The target is a putative transposon-related DNA-binding protein from an unclassified Caudoviricetes virus, and the sequence used here may be one domain of it.

Target sequence: MDIMLKRMLSLIPKKENGKYVHGAKKEFCEAIGAPTNIVSEWEGGKTKSYRNYLYVVSAKYNVSVEWLKGETDEKGIKKGPIPEDEADNMMNPDYLKLNAANRAAIDAAIAAFLASQKSED

The starting design is a minibinder of 89 residues: MSLQEEIEQMLDRMERTIKRLKREARGNPHLEEEVEQNILLHRGLKGTYERAMRKGLKPPEALKKVIGVLETMAENVEETEAKIKKANQ

Computed backbone of the complex, before any changes:
Amino acid sequence: MDIMLKRMLSLIPKKENGKYVHGAKKEFCEAIGAPTNIVSEWEGGKTKSYRNYLYVVSAKYNVSVEWLKGETDEKGIKKGPIPEDEADNMMNPDYLKLNAANRAAIDAAIAAFLASQKSED
Amino acid sequence: MSLQEEIEQMLDRMERTIKRLKREARGNPHLEEEVEQNILLHRGLKGTYERAMRKGLKPPEALKKVIGVLETMAENVEETEAKIKKANQ
């Protein structure tokens, strides 16, 4: 199993016997805007679409993109920027038409540029 | 090749791919919706990038993170393309 998928699935509550808590997969899928059966498809190797949810999982579960990618062992807490006045001015008019995964990707790009601005000017 | 040139080439390639996928998805509403999401995301990232460049926000750390976002977008587009190819067989 790919490290990104393994780390994503580790965020879903499991019982002591290793099975998912009842309804936990559905709640995970709803939180990230994914189809309710998609976790089973990922586990079966039918698709690699878990990659599409990298940024929304990071935002919803407060884990770093780097941890999800397997680039670090540190499960960082990422506090994605809430759109501020300046972030709102950078937003394109189609933002609200984006699905949750794609909005999280835009947010990550905006955050990267705003972090560079905070050091001064 | 600079990080800015890399981003701009990624955006250009993605635009061409998405235009092709829009034509190839015609007649399948679910695939048309996926392609529309690709179009909206591409337009949003390009706009964000262009605004940041006009403001001079060019540190390598930020540009590298934007490349990571574009790599994820490219993977999304590949998934949509694979679905379209299978549907048109």

The site is mostly helical. The binder's second helix runs along a target stretch from Met90 to Phe113, while its third helix lies against the same region and reaches across to target Arg51, Asn52 and Tyr55. Nothing here is measured: all structures and effects on binding are computed. Each mutant is built on the working design, the best so far, and compared with it.

The first mutation is glycine 68 to aspartate, in the third helix, where the glycine backbone hydrogen-bonds to target Tyr55. With this change, predicted binding comes out weaker than for the working design. The aspartate forms a salt bridge with target Lys69, but the bond to Tyr55 disappears. The new charge pair apparently does not make up for the close backbone approach that glycine allows.

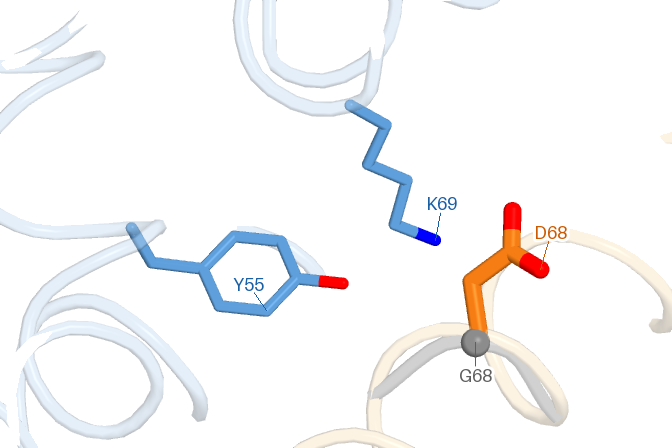
Glycine 68 to aspartate near target Tyr55 and Lys69, with the old side chain in gray, the new one in orange and target residues in blue. Here and below, any dashes link polar atoms that lie close in one sampled model; the description keeps to bonds found in a majority of the models.

The next mutant combines arginine 43 to histidine with glutamate 79 to lysine. The arginine forms a salt bridge with target Asp94, and the glutamate forms one with target Arg51. The pair is expected to weaken binding greatly, and no reliable complex emerges. Histidine is shorter than arginine and mostly neutral, and lysine brings a positive charge toward Arg51. Both bridges are probably lost, though the blame cannot be divided.

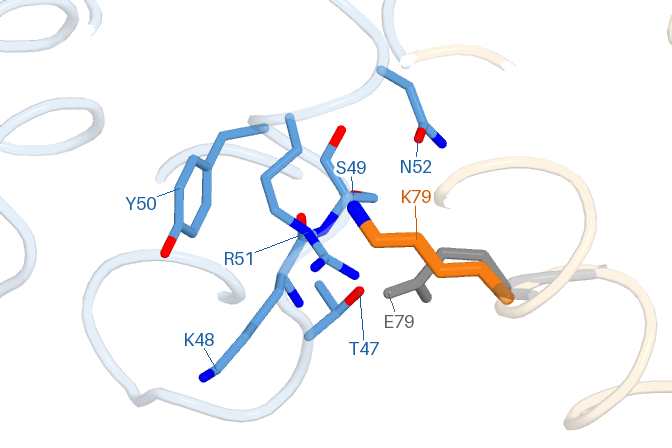
Glutamate 79 to lysine, with the mutant laid onto the working design's pose beside target residues Thr47 through Asn52.

Lysine 55 to arginine comes together with threonine 72 to alanine. The lysine, in the second helix, has no lasting target contact, while the threonine rests against target Tyr55. This variant loses much of its predicted affinity, and its placement becomes uncertain. Alanine would offer the tyrosine less surface, but the arginine may also contribute.

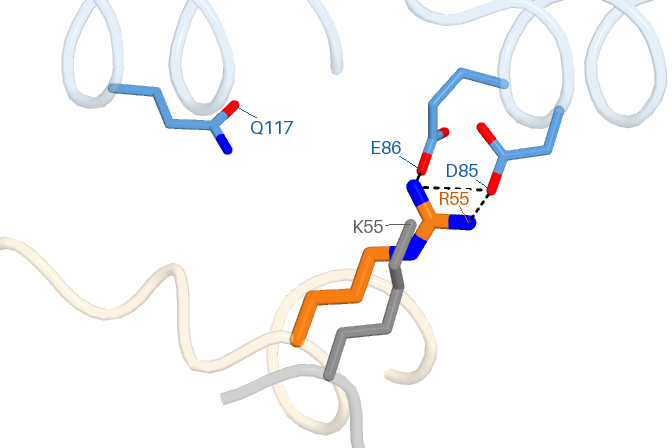
Lysine 55 to arginine, with target Asp85, Glu86 and Gln117.

Valine 69 to leucine alters a residue that touches target Tyr55 and Ala105 and hydrogen-bonds to the tyrosine through its backbone. With leucine, modelled binding comes out far weaker than for the working design. No dependable pose is found. The chemistry is hydrophobic either way, so shape is the likely issue: a longer side chain may push the third helix off this closely fitted spot.

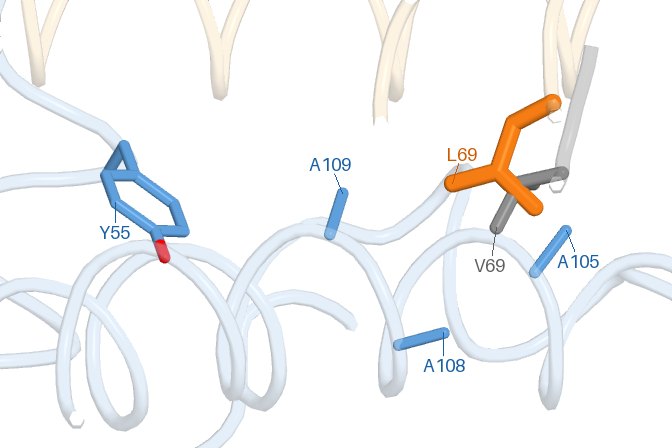
Valine 69 to leucine among target Tyr55, Ala105, Ala108 and Ala109.

Leucine 63 to tyrosine changes one of several binder residues gathered around target Phe113. The mutation is expected to weaken binding sharply, and the binder no longer settles convincingly on the target. A rigid ring with a polar tip may fit poorly here, disturbing either the Phe113 contact or the binder's own packing.

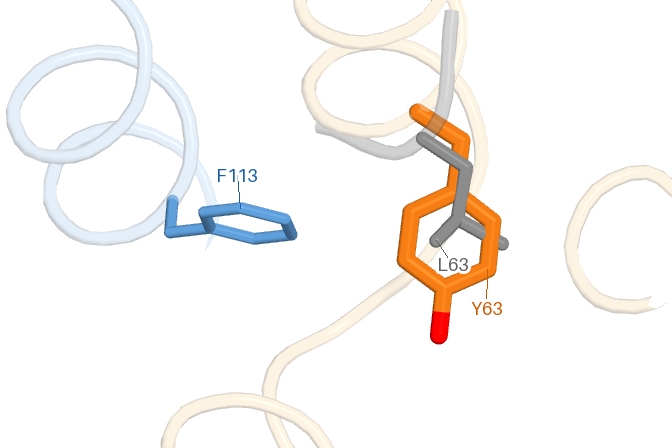
Leucine 63 to tyrosine beside target Phe113.

Lysine 55 to valine acts alone on a position with no persistent target contact. The valine variant loses predicted affinity. It makes no lasting contact either, so the contacts do not explain the result. Valine's lower preference for helices, or the loss of a positive charge in the vicinity of target Glu86, could play a part.

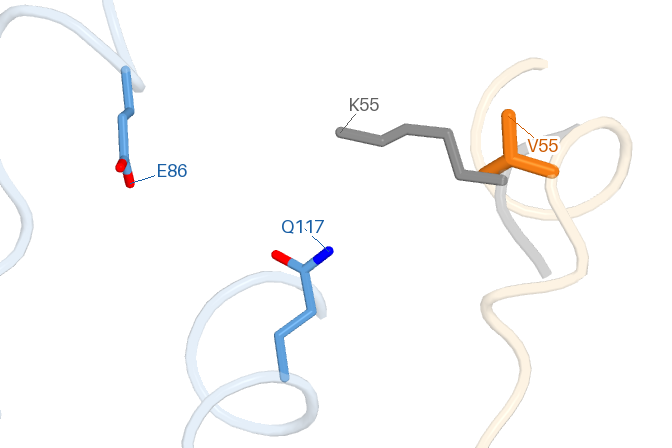
Lysine 55 to valine, with target Glu86 and Gln117.

Leucine 45 to phenylalanine enlarges a second-helix residue that lies against target Ile106. With phenylalanine, computed binding comes out about equal to that of the working design. The ring meets target Ala109 instead. Binder Val69 also reaches Ala109, and binder Asn76 gains a hydrogen bond to target Asn102. However, binder Thr48 leaves target Ile110, and binder Ala62 leaves target Ala112 and Phe113. Gains and losses seem to cancel, and the leucine stays.

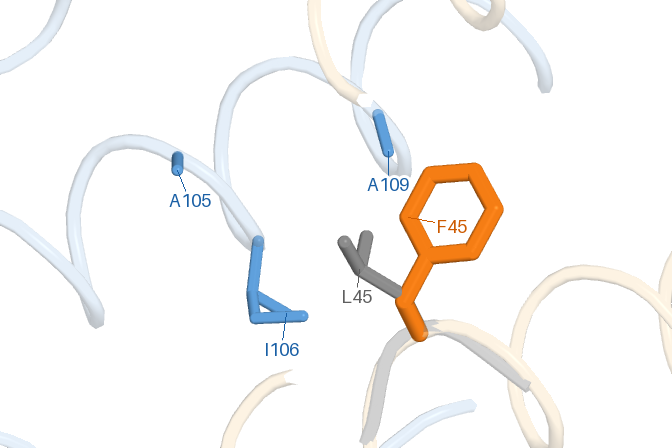
Leucine 45 to phenylalanine near target Ala105, Ile106 and Ala109.

Glutamine 37 to lysine is paired with arginine 43 to lysine. The glutamine hydrogen-bonds to the target backbone at Lys97 and Asn99 and to the side chains of Asn99 and Asn102, and it also touches Leu98. The arginine pairs with target Asp94. These mutations are expected to weaken binding severely, and they yield no trustworthy pose. An amide both donates and accepts hydrogen bonds, whereas lysine only donates. At position 43 the charge survives, but arginine's broad bonding group does not. Either loss could matter.

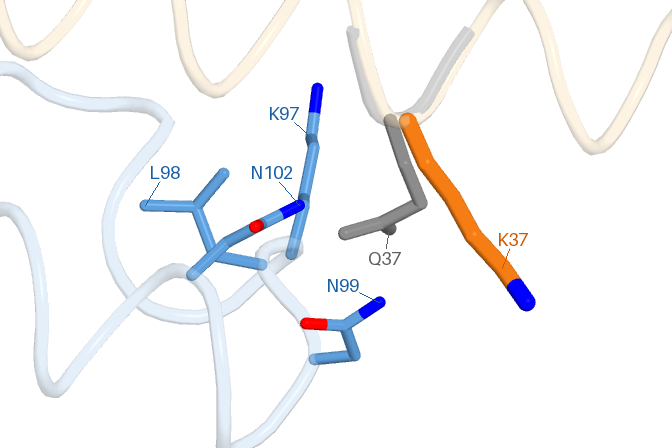
Glutamine 37 to lysine, with the mutant laid onto the working design's pose near target Lys97, Leu98, Asn99 and Asn102.

Arginine 43 to serine is tested with alanine 52 to leucine, changing the partner of target Asp94 and a small residue against target Phe113. This variant suffers a large loss of predicted affinity, with no well-defined complex. Serine cannot form the salt bridge, and leucine may crowd the phenylalanine. All the mutants lacking Arg43 fare badly, but each carries a second mutation, so the arginine's importance remains an inference.

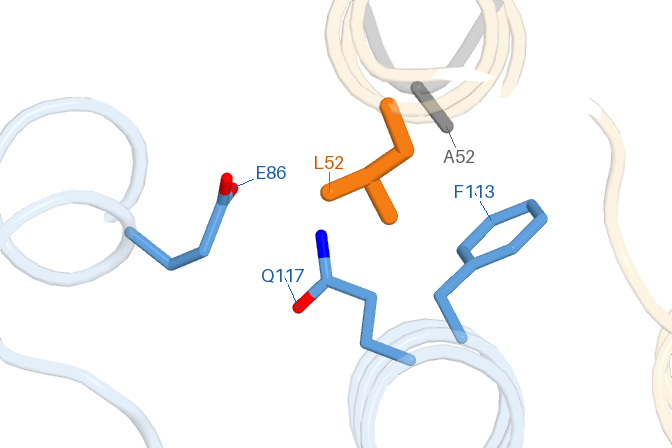
Alanine 52 to leucine, with target Glu86, Phe113 and Gln117.

Lysine 55 to asparagine returns to the position that holds no steady contact with the target. With asparagine, predicted binding comes out weaker than for the working design. Again no lasting contact appears. Like valine, asparagine is uncharged and less suited to a helix than lysine, so an indirect effect is plausible. Arginine keeps both properties, but its result is confounded by the accompanying mutation at position 72.

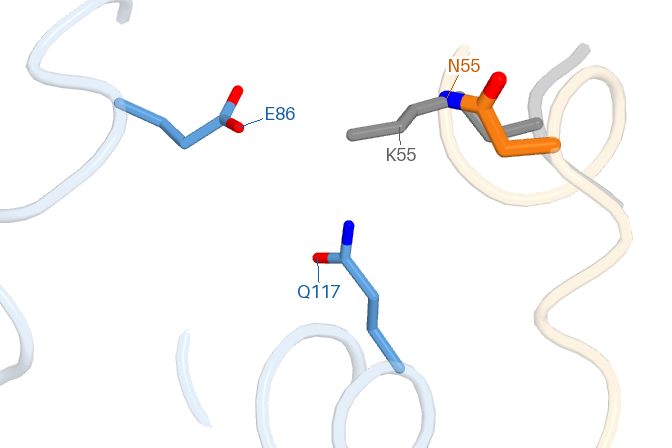
Lysine 55 to asparagine, with target Glu86 and Gln117.

Threonine 72 to tryptophan places a large ring system where the threonine touches only target Tyr55. The mutation is expected to improve binding. The tryptophan hydrogen-bonds to the backbone of target Arg51 and lies against target Asn52, Leu54, Tyr55, Asn102 and Ala105, while binder Asn76 loses its contact with Asn52. The indole seems to fill a hollow between target helices that threonine leaves open, with its ring NH supplying a polar anchor. This mutant becomes the working design.

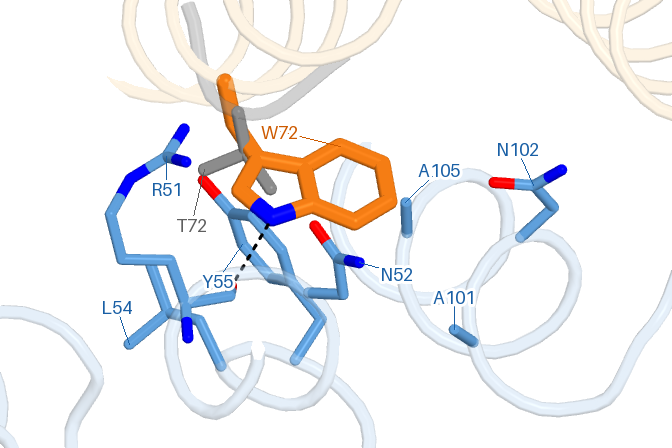
Threonine 72 to tryptophan among target Arg51, Asn52, Leu54, Tyr55, Ala101, Asn102 and Ala105.

Leucine 41 to tyrosine is combined with lysine 65 to phenylalanine. The leucine touches target Asn102 and Ile106. In the current model, the lysine rests on target Ala112 and forms a salt bridge with target Glu66. This variant loses a great deal of predicted affinity and cannot be placed reliably, even with Trp72 present. Tyrosine may be too bulky for its spot, and phenylalanine cannot pair with Glu66, but their effects are not separated.

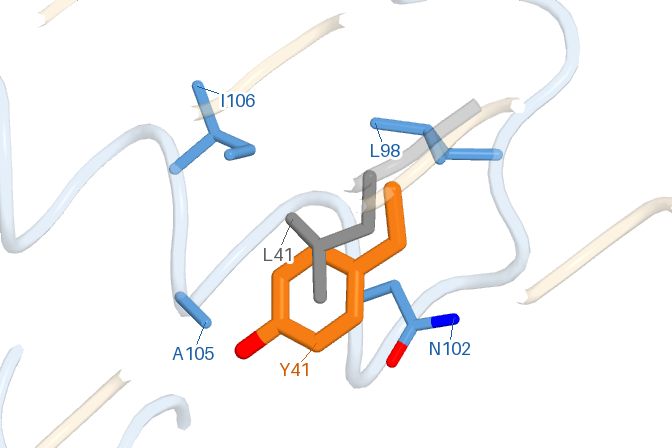
Leucine 41 to tyrosine near target Leu98, Asn102, Ala105 and Ile106.

Leucine 63 to glutamine and glutamate 79 to lysine change a contact with target Phe113 and the salt bridge to target Arg51. With both mutations, modelled binding comes out weaker than for the working design. The glutamine has no consistent target contact, and the lysine only grazes target Lys48 and Asn52. A polar residue at 63 may suit its hydrophobic surroundings poorly, and lysine at 79 faces an already positive patch. Either could account for the decline.

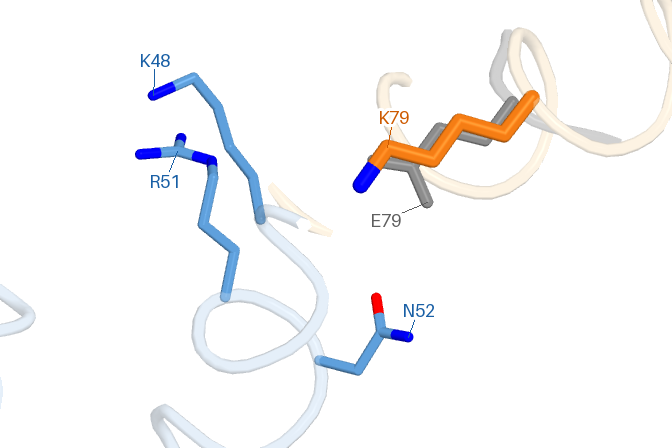
Glutamate 79 to lysine beside target Lys48, Arg51 and Asn52.

Proline 59 to threonine accompanies glutamate 79 to tryptophan. The proline sits in the loop before the third helix and touches target Ser116, and the glutamate pairs with target Arg51. The combination is expected to strengthen binding. Threonine keeps the Ser116 contact, and tryptophan trades the salt bridge for packing against target Lys48 and Ser49. Binder Thr48 also gains a hydrogen bond to the backbone of target Met90. The broad ring may cover this edge of the site better, or the loop change may let the helices settle, so neither mutation earns the credit alone. Both enter the working design.

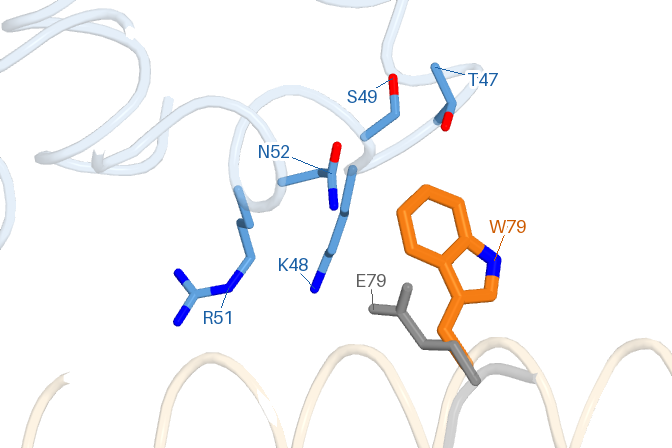
Glutamate 79 to tryptophan near target Thr47, Lys48, Ser49, Arg51 and Asn52.

Tryptophan 72 to valine shrinks the residue that bonds to the backbone of target Arg51 and now contacts target Asn52, Leu54, Tyr55, Ala101, Asn102 and Ala105. The valine variant loses much of its computed affinity. Valine reaches only Asn52 and Tyr55. Binder Asn76 picks up packing and a hydrogen bond with Asn52, and Trp79 touches target Thr47, but these do not compensate. This single change supports the idea that the indole's size and hydrogen bond are what suit the hollow.

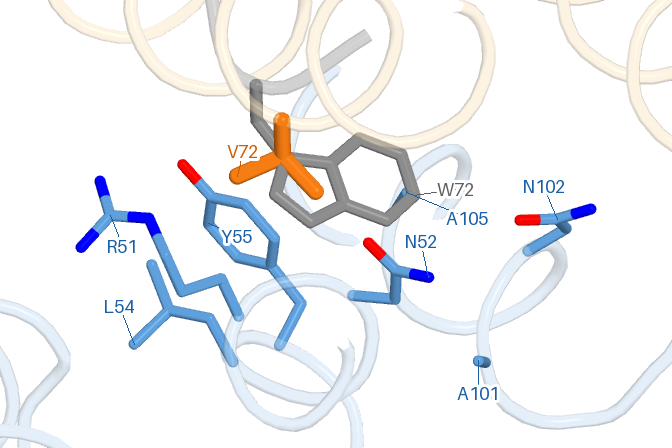
Tryptophan 72 to valine among target Arg51, Asn52, Leu54, Tyr55, Ala101, Asn102 and Ala105.

Leucine 57 to tyrosine alters a loop residue lying against target Phe113 and Gln117. With tyrosine, predicted binding comes out about level with the working design. The ring keeps both contacts and adds target Leu114. The loop appears to have room for it, but the extra surface brings no clear benefit, and leucine is retained.

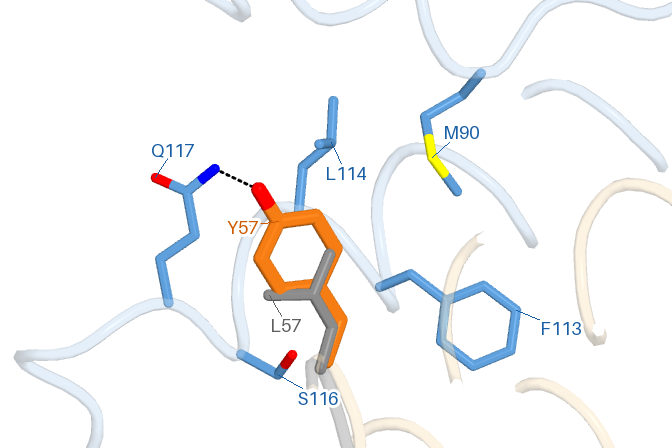
Leucine 57 to tyrosine near target Met90, Phe113, Leu114, Ser116 and Gln117.

Leucine 63 to methionine changes a residue that by now only brushes target Phe113. The mutation is expected to leave binding essentially as is. Methionine touches the ring just as lightly, and binder Thr48 regains contact with target Ile110. Together with the tyrosine and glutamine mutants, this suggests that position 63 prefers a nonpolar side chain of about leucine's size. The working design is unchanged.

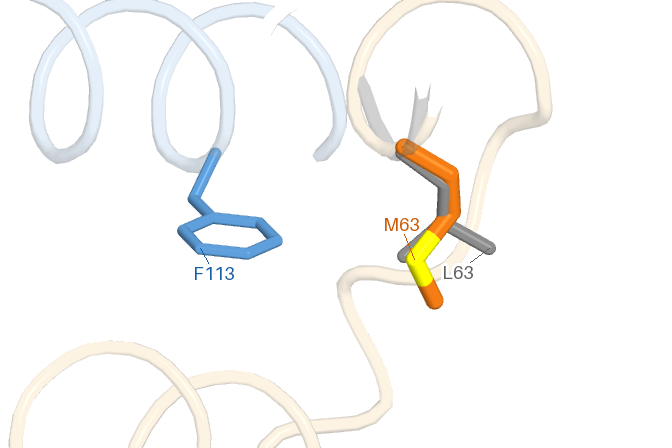
Leucine 63 to methionine beside target Phe113.

Glycine 44 to lysine is paired with tryptophan 72 to leucine. The glycine has only glancing contact with target Asn92 and Ile106, while the tryptophan occupies the hollow beside target Tyr55. This variant loses predicted affinity by a wide margin. The lysine hydrogen-bonds to the backbone of target Asn89 and touches Asn89, Tyr95 and Ile106, but the leucine makes no lasting target contact. Binder Thr48 and Val69 lose their hydrogen bonds to target Met90 and Tyr55, and binder Val66 leaves target Ala109. Removing the tryptophan is a likely cause, given the valine result, although the long lysine may also shift the binder.

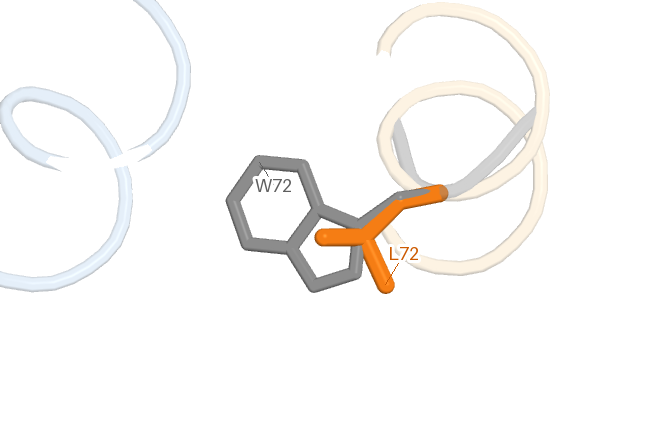
Tryptophan 72 to leucine, with the earlier binder laid onto the new pose and no target residue close enough to be drawn.

The best design overall carries proline 59 to threonine, threonine 72 to tryptophan and glutamate 79 to tryptophan. It is predicted to bind far better than the starting design, and its interface is modelled with confidence.

Final sequence: MSLQEEIEQMLDRMERTIKRLKREARGNPHLEEEVEQNILLHRGLKGTYERAMRKGLKTPEALKKVIGVLEWMAENVEWTEAKIKKANQ

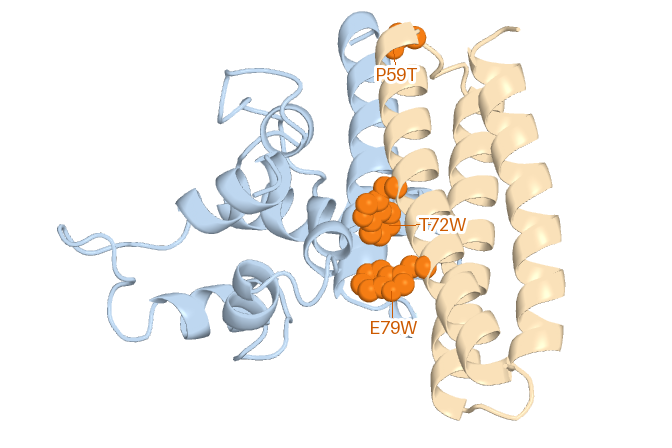
The whole final complex, with the target in pale blue, the binder in pale orange and the side chains that differ from the start as orange spheres.

The predictions most clearly favor tryptophan at binder position 72, where it spans the hollow between target Tyr55 and Asn102 and bonds to the backbone of target Arg51. Next to it, they favor glycine at 68 and a compact valine at 69, which keep the binder backbone close to Tyr55. Further along, binder Glu75 pairs with target Arg51, and Trp79 covers target Lys48 and Ser49, though its benefit is seen only together with Thr59.

Around target Phe113, the favored design has a largely nonpolar cluster of binder Thr48, Ala52, Met53, Leu57, Ala62 and Val66, with leucine or methionine nearby at 63. Binder Leu41 and Leu45 rest on target Asn102 and Ile106, and positions 45 and 57 accept aromatic rings without predicted gain. The polar anchors are binder Gln37 against target Lys97, Asn99 and Asn102, Arg43 against target Asp94, and Lys65 against target Glu66. These look worth keeping, although they are only ever changed in double mutants.

The predictions argue against shrinking Trp72, against aspartate at 68, leucine at 69 or tyrosine at 63, and against swapping binder Lys55 for valine or asparagine, even though it has no steady contact. They also suggest, less directly, avoiding lysine at 79, where the target is already positively charged.